# Side-chain recognition between a nanobody and SdhE

The target was the FAD assembly factor SdhE from Pseudomonadota, a small protein that helps attach flavin to succinate dehydrogenase. Its site was a largely helical surface where acidic and basic side chains lay alongside nonpolar ones.

Target sequence: MKIPAEQHINRVTWRARRGARELDGLLLPYARHLVSQQNSGDVSLFEELLEHPDPVLMDWFMGKSIPANPYLSALIRDILRFSRTSNSS

Starting nanobody (VHH) sequence: ELQLVESGGGLVQAGGSLTVSCAASGFTISNYSTHWSRQAPGKERELVATIGFAGSTGYADTVKGRFTISRDNAKNTLYLQMNSLKPEDTAMYYCARVLDWRLGLYYWGQGTQVTVSG

Here is the predicted structure of the unmutated complex.
Amino acid sequence: MKIPAEQHINRVTWRARRGARELDGLLLPYARHLVSQQNSGDVSLFEELLEHPDPVLMDWFMGKSIPANPYLSALIRDILRFSRTSNSS
Amino acid sequence: ELQLVESGGGLVQAGGSLTVSCAASGFTISNYSTHWSRQAPGKERELVATIGFAGSTGYADTVKGRFTISRDNAKNTLYLQMNSLKPEDTAMYYCARVLDWRLGLYYWGQGTQVTVSG
């Protein structure tokens, strides 16, 4: 059940672009990284996160609320951790 | 060949501790999000703990504060440390890697039984 890397980049990157500067800065680099790893399982989990509205995503990333789903809460923290590591290096 | 082999299950008294392990082969565990799930008789499988490929962890509310997920990348092994065990923690414990979240496709091992008495 593999999707070609180019199709994954286009679809995931398209969905990760929200039009809000802070969300785009977090979501787009993470999306590109996942596709480069050819990790369809983690891409599909990221796609589940992207089904949520921008205000919900913003609240989660800002720490104003925490997802009830432990997969999503770990993913939010992974995205933040990835952003810090990428920006600092 | 991709494999996940759980071990370390057993019988333990309530209040006790136990660590279960999951040896992975055929893939590098640190490149993927992995998790522990459990299934008690007559119940649906439920997520227990997850660790993302970047190392962040998440826990179900029913185990938060008592269970710790970790991995040893040199041994390509996932761990679940379980403390303050309760009879309701009795279940078959599975490690897993998500193959496709939308289709509900997981790759998981055969499981290891944890039984908490008392």

All structures and outcomes were computed, so every change in binding described here was a prediction and not a measurement. Each candidate was compared with the reference, the best design up to that point. Residues were numbered sequentially along each chain, without an antibody numbering scheme.

## 1. S33T and S56L

In the starting binder, Ser33 of CDR1 hydrogen-bonded to target Asp42. Ser56 of CDR2 lay against target Arg77 and Asp78 and formed hydrogen bonds with the latter. The candidate carrying S33T and S56L was far inferior by the score and was set aside.

It could not be placed reliably on SdhE. Added bulk may have disturbed the close polar contacts of either serine, but the two effects could not be separated.

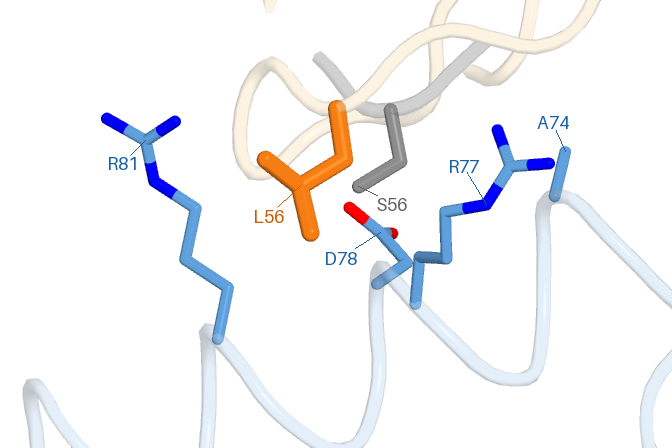
S56L near target Ala74, Arg77, Asp78 and Arg81, with the old side chain gray, the new one orange and target residues blue. Only one of the repeated predictions is pictured each time, with dashes for its possible hydrogen bonds; a bond that most other predictions lack is treated as absent in the text.

## 2. Y32T and G52F

Y32T shortened a CDR1 side chain that rested on target Asn39, while G52F put a ring on a CDR2 glycine that only grazed target Asp78. By the score this candidate was far superior, and it became the reference.

Binder Thr32 hydrogen-bonded to target Asn39 and Asp42, and Phe52 settled against target Leu45, Ala74, Leu75 and Asp78. Elsewhere, binder Asn31 gained a hydrogen bond to target Gln37, and contacts around target Tyr71 were rearranged. Covering a nonpolar patch that glycine could not reach was a plausible benefit, although the new polar bonds may also have contributed.

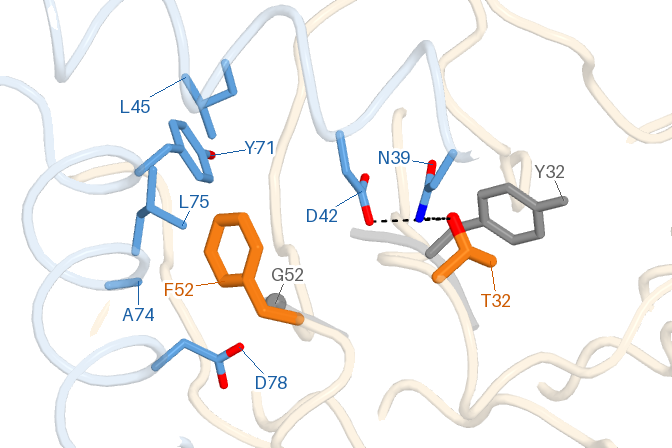
G52F and Y32T with target Asn39, Asp42, Leu45, Ala74, Leu75 and Asp78.

## 3. S56Y and T57Y

S56Y and T57Y placed adjacent tyrosines in CDR2. Ser56 had hydrogen-bonded to target Arg77 and Asp78, and the backbone of Thr57 to target Arg77. The pair proved far inferior by the score, and the reference stood.

No dependable binding geometry emerged. Two large rings were probably hard to accommodate where the loop ran close to the target helix.

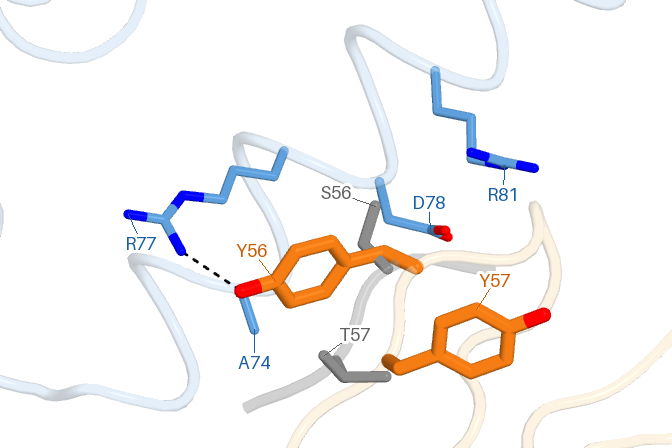
S56Y and T57Y beside target Ala74, Arg77, Asp78 and Arg81.

## 4. N31I

Asn31 in CDR1 touched and hydrogen-bonded to target Gln37, while its backbone bonded to target Asn39. The replacement N31I left the score essentially unchanged and was not adopted.

Isoleucine lost the hydrogen bond to Gln37 but still leaned on that residue and kept the backbone bond. The amide's bond apparently added little, as is common where water competes for the same partners.

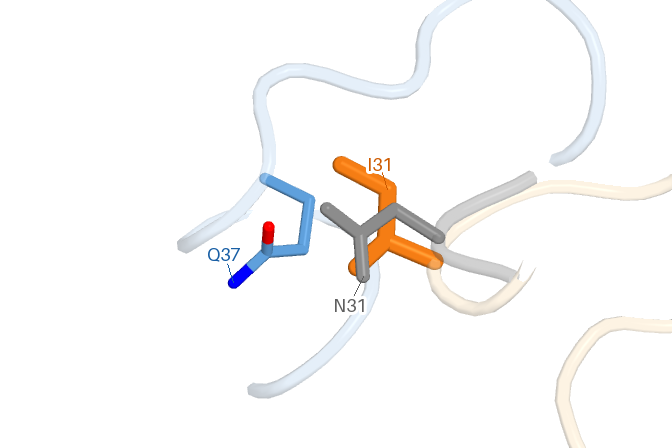
N31I beside target Gln37.

## 5. F52W and G55F

F52W enlarged the CDR2 ring that covered target Leu45, Ala74, Leu75 and Asp78. G55F added another ring at a glycine whose backbone bonded to target Asp78. The result was far inferior by the score, and neither replacement was kept.

Binder Trp52 touched the same four residues, and Phe55 retained the backbone bond while reaching target Arg81. CDR3 gained contacts, but binder Thr32 lost its bond to target Asp42, and binder Leu47 and Thr50 lost contacts with target Tyr71. The extra bulk may have shifted the nanobody into a poorer fit.

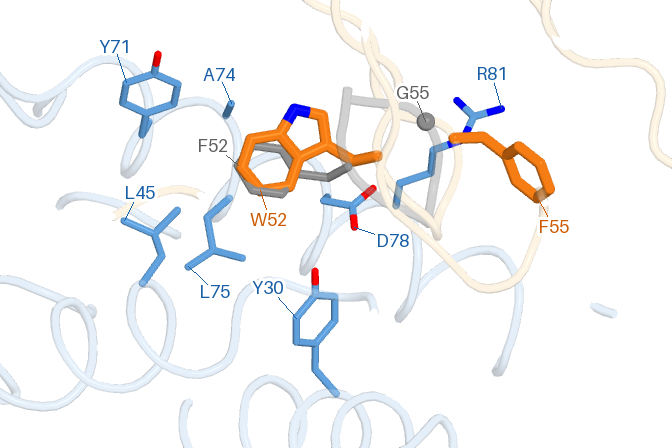
F52W and G55F among target Leu45, Tyr71, Ala74, Leu75, Asp78 and Arg81.

## 6. D100N

D100N removed the charge from a CDR3 aspartate that made only glancing contact with target Gly41 and Ser44. The candidate was comparable by the score, so the reference remained.

Asparagine was just as loosely engaged, which suggested that charge at this position mattered little in this setting.

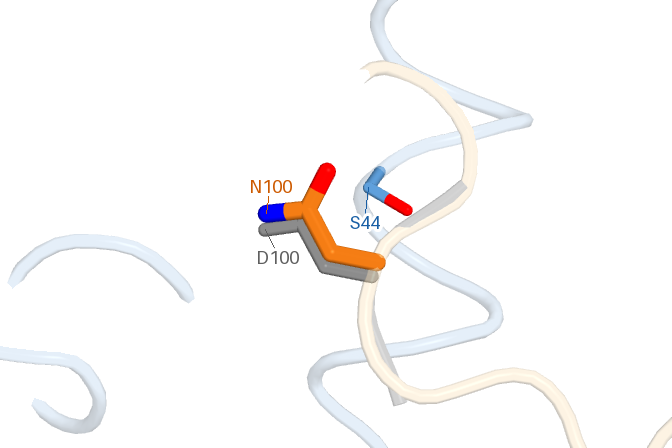
D100N next to target Ser44.

## 7. N31S

N31S shortened the CDR1 asparagine that met target Gln37 through its side chain and target Asn39 through its backbone. The score was about level with that of the reference, which was retained.

Serine kept only the backbone bond. Taken with N31I, this implied that contact between this side chain and target Gln37 was dispensable for predicted binding.

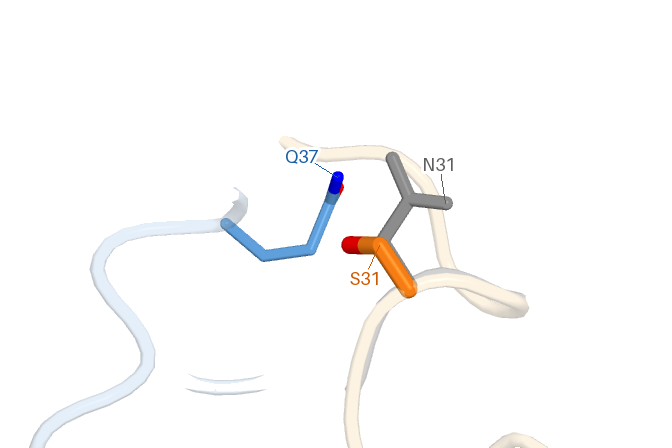
N31S near target Gln37.

## 8. T32F and F53P

T32F replaced the CDR1 threonine that hydrogen-bonded to target Asn39 and Asp42. F53P removed a CDR2 aromatic ring that lay against target Tyr30, His33, Leu34 and Phe82. This candidate was superior by the score, and both replacements passed into the new reference.

Binder Phe32 rested on target Asn39, and Pro53 on target Asp42. In CDR3, Asp100 gained a hydrogen bond to target Ser44, and Trp101 gained bonds to target Gly41 and Asp42, while several contacts with target Tyr71 disappeared. Proline may have stiffened CDR2, or the pair may have let CDR3 seat more closely. Neither replacement could be credited alone.

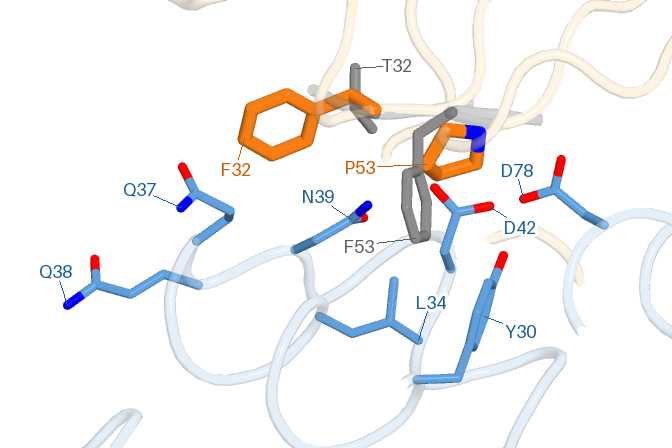
F53P and T32F with target Tyr30, Leu34, Gln37, Asn39 and Asp42.

## 9. W101I

Trp101 of CDR3 lay across target Asp42, Leu45 and Tyr71, hydrogen-bonding to Asp42 and, through its backbone, to target Gly41 and Ser44. W101I gave a design far inferior by the score, and tryptophan was retained.

Isoleucine touched only target Ser44. The neighbouring binder Arg102 also lost its hold on Ser44 and its salt bridge to target Glu51. The indole, which combines a broad nonpolar face with a hydrogen-bond donor, appeared to anchor this part of the loop.

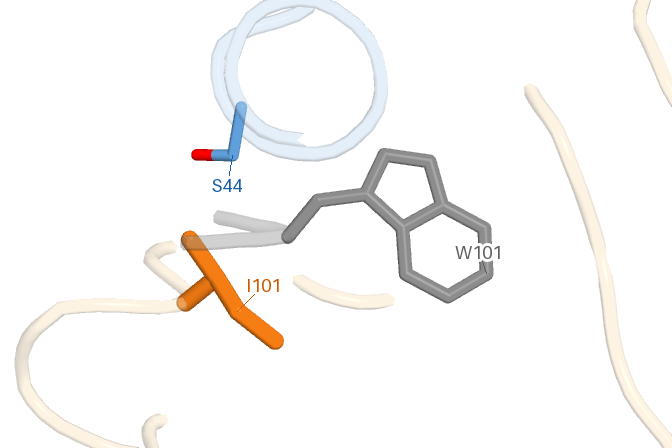
W101I near target Ser44, with the old binder laid onto the new pose.

## 10. F52M and R102H

F52M replaced the CDR2 ring on the patch around target Leu45 and Leu75. R102H replaced a CDR3 arginine that touched target Ser44 and Glu48 and paired with target Glu51. By the score the combination was far inferior, and it was dropped.

Binder Met52 kept the ring's partners. His102 still touched target Ser44 and Glu48 but lacked the salt bridge, and CDR3 lost hydrogen bonds to target Gly41 and Ser44. A shorter, mostly neutral histidine probably suited this acidic surface less well, though methionine's flexibility could also have been costly.

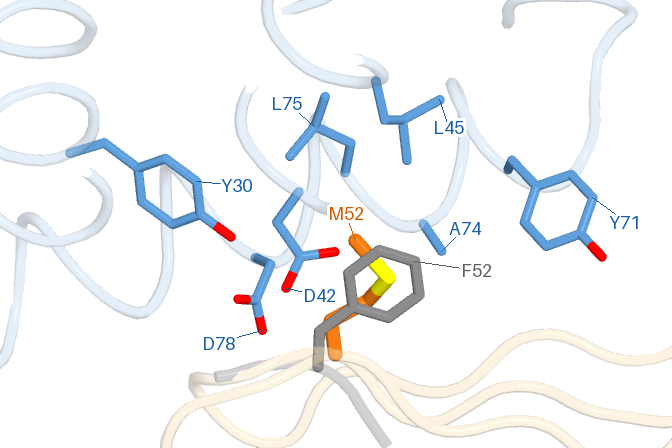
F52M among target Leu45, Tyr71, Ala74, Leu75 and Asp78.

## 11. F52N and T57S

Both replacements fell in CDR2: F52N at the ring covering target Leu45, Ala74, Leu75 and Asp78, and T57S at a residue whose backbone bonded to target Arg77. The reference stayed, as the candidate was far inferior by the score.

The prediction gave no trustworthy arrangement of the complex. Since serine could in principle preserve a backbone bond, a small polar amide facing the leucines was the likelier fault, although it was not tested alone.

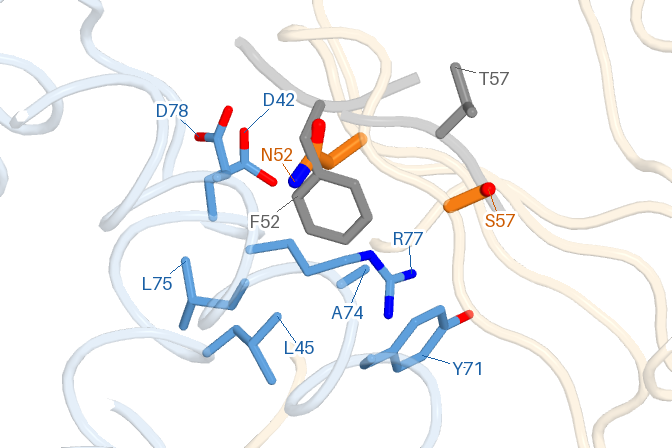
F52N and T57S with target Leu45, Ala74, Leu75, Arg77 and Asp78.

## 12. G55M and D100P

G55M added a side chain to the CDR2 glycine whose backbone bonded to target Asp78. D100P replaced the CDR3 aspartate that now bonded to target Ser44. The candidate ranked far inferior by the score and was not carried forward.

Its position on SdhE was uncertain, leaving no contacts to interpret. Losing glycine and introducing proline both restrict backbone geometry, so either loop may have been distorted.

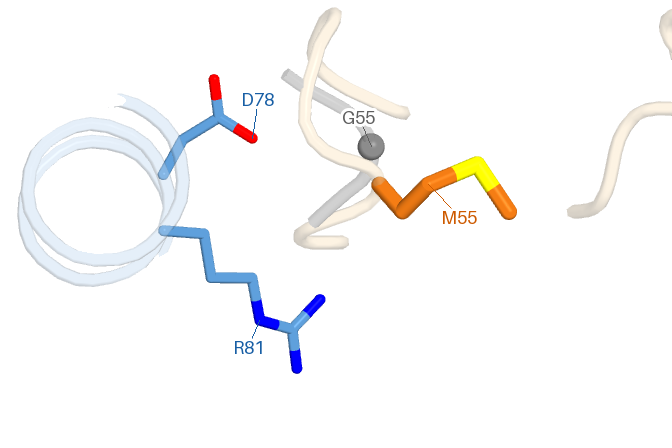
G55M beside target Asp78 and Arg81.

## 13. S56L

S56L, this time alone, removed the hydroxyl of the CDR2 serine that hydrogen-bonded to target Arg77 and Asp78. It was inferior by the score, and serine stayed.

Leucine lay against target Ala74, Arg77 and Asp78 and kept its backbone bond to Asp78. The side-chain hydrogen bonds vanished, as did the bond from binder Thr57 to target Arg77. Extra nonpolar contact apparently did not repay these losses.

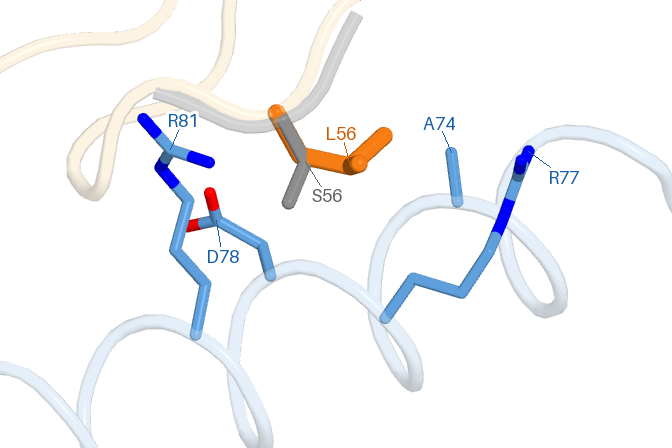
S56L with target Ala74, Arg77, Asp78 and Arg81.

## 14. F32Y and F52H

F32Y added a hydroxyl to the CDR1 ring on target Asn39, and F52H put a polar ring at the CDR2 position facing target Leu45, Ala74, Leu75 and Asp78. By the score this candidate was inferior, leaving the reference in place.

The nanobody adopted a different pose. Its Tyr32 had no stable partner, while its His52 met target Pro55, Val56 and Asp59 and hydrogen-bonded to the last. Histidine may have matched the original nonpolar patch poorly, but the move obscured each replacement's role.

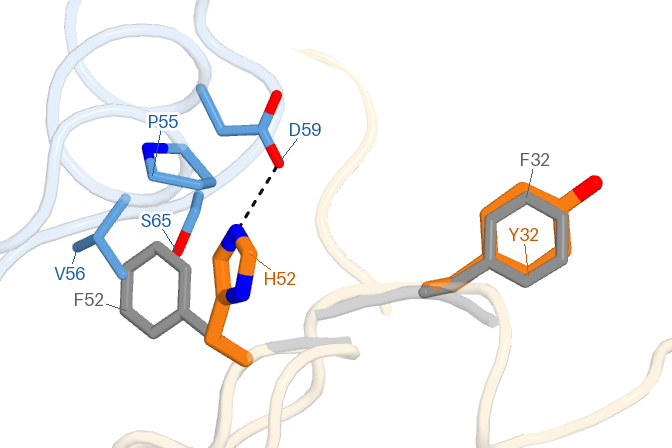
F52H and F32Y with target Pro55, Val56, Asp59 and Ser65, the old binder laid onto the new pose.

## 15. S33R and F52R

S33R and F52R introduced arginines at the CDR1 serine bonded to target Asp42 and the CDR2 ring lying on target Leu45, Ala74, Leu75 and Asp78. The outcome was far inferior by the score, and both were discarded.

No convincing complex was predicted. Despite the nearby acidic groups, long charged side chains probably fitted poorly in place of a compact hydrogen-bonding group and a nonpolar ring.

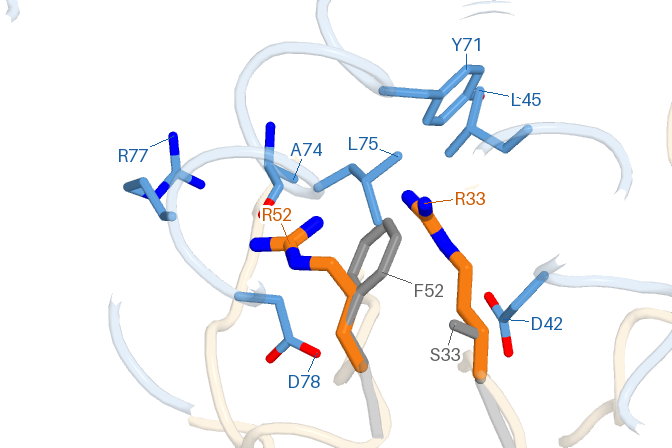
F52R and S33R near target Asp42, Leu45, Leu75 and Asp78, with the variant laid onto the earlier design's pose.

## 16. G58V

Gly58 of CDR2 only brushed target Arg77, and G58V gave it a small branched side chain. Superior by the score, this candidate became the reference.

Valine made contact with target Pro70 and Tyr71, and binder Thr50 and Phe52 also closed onto that tyrosine. Binder Ser56 lost its bond to the backbone of target Arg77. The gain belonged to this single replacement and probably came from filling space around the target's aromatic ring.

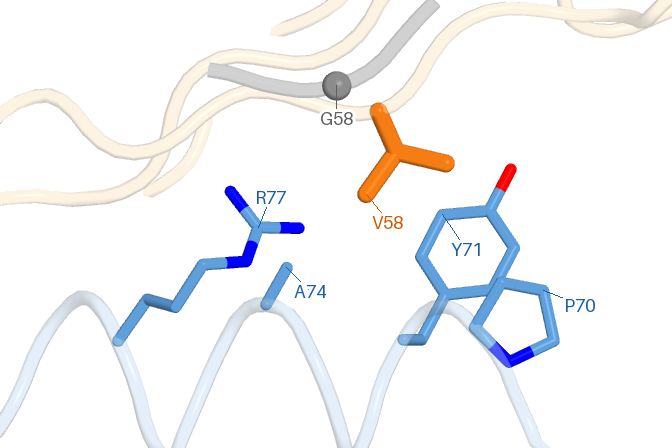
G58V beside target Pro70, Tyr71, Ala74 and Arg77.

## 17. A54R and S56N

In CDR2, A54R replaced an alanine nestled against target Asp78, Arg81 and Phe82, and S56N replaced the serine bonded to target Asp78. The candidate was far inferior by the score and did not displace the reference.

Binder Arg54 added a salt bridge to target Asp78, but Asn56 bonded to target Arg77 and Arg81 instead of that aspartate. Binder Gly55 and Thr57 lost their backbone bonds to the target. Disruption of this network seemed to outweigh the new charge pair, whichever replacement caused it.

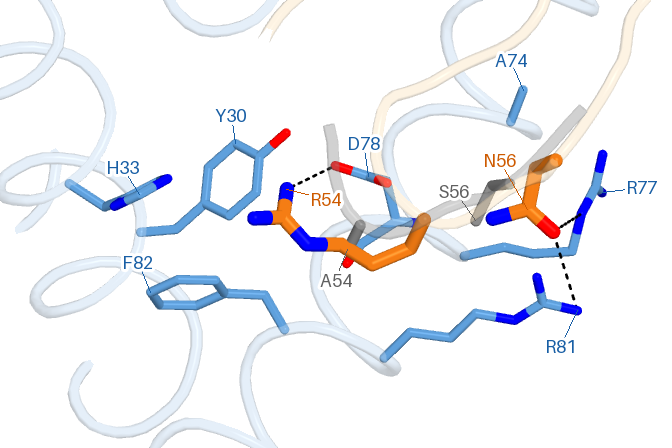
A54R and S56N with target Ala74, Arg77, Asp78, Arg81 and Phe82.

## The resulting design and the preferences of SdhE

The best design overall was candidate 16, far superior to the start by the score and with a confidently predicted interface. It differed from the start by Y32F, G52F, F53P and G58V.

Final sequence: ELQLVESGGGLVQAGGSLTVSCAASGFTISNFSTHWSRQAPGKERELVATIFPAGSTVYADTVKGRFTISRDNAKNTLYLQMNSLKPEDTAMYYCARVLDWRLGLYYWGQGTQVTVSG

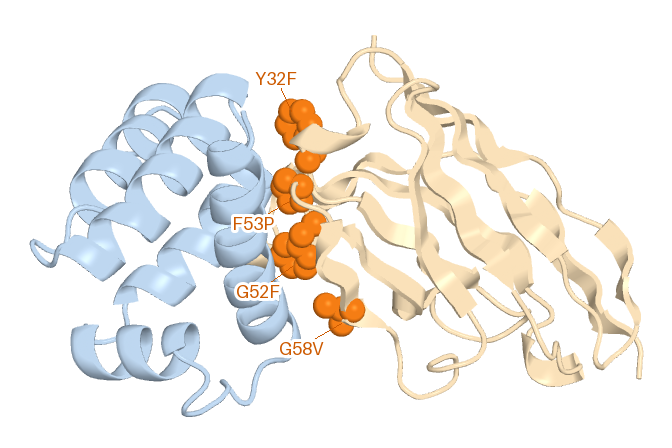
The whole final complex, with SdhE pale blue, the nanobody pale orange and side chains that differ from the start as orange spheres.

The predictions favored a nonpolar centre, with binder Phe52 and Trp101 sharing target Leu45 and Tyr71, and binder Val58 covering target Pro70 and Tyr71. Single replacements supported tryptophan at 101 and valine at 58. The case for phenylalanine at 52 was consistent but rested on paired changes, and binder Phe32 and Pro53 were favored only as a pair.

Around this centre, the predictions favored small residues that allowed close hydrogen bonding: binder Ser33 at target Asp42, and binder Ala54, Gly55, Ser56 and Thr57 along target Arg77, Asp78 and Arg81. Of these, only Ser56 was tested alone. Binder Arg102 supplied a long positive side chain for target Glu51, whereas position 31 tolerated isoleucine or serine, and position 100 tolerated asparagine while loosely engaged.

The designs disfavored by the predictions added bulk to binder positions 54 to 57, put polar or charged groups at 52, or gave up the indole at 101. New contacts, even a salt bridge, did not by themselves ensure better predicted binding.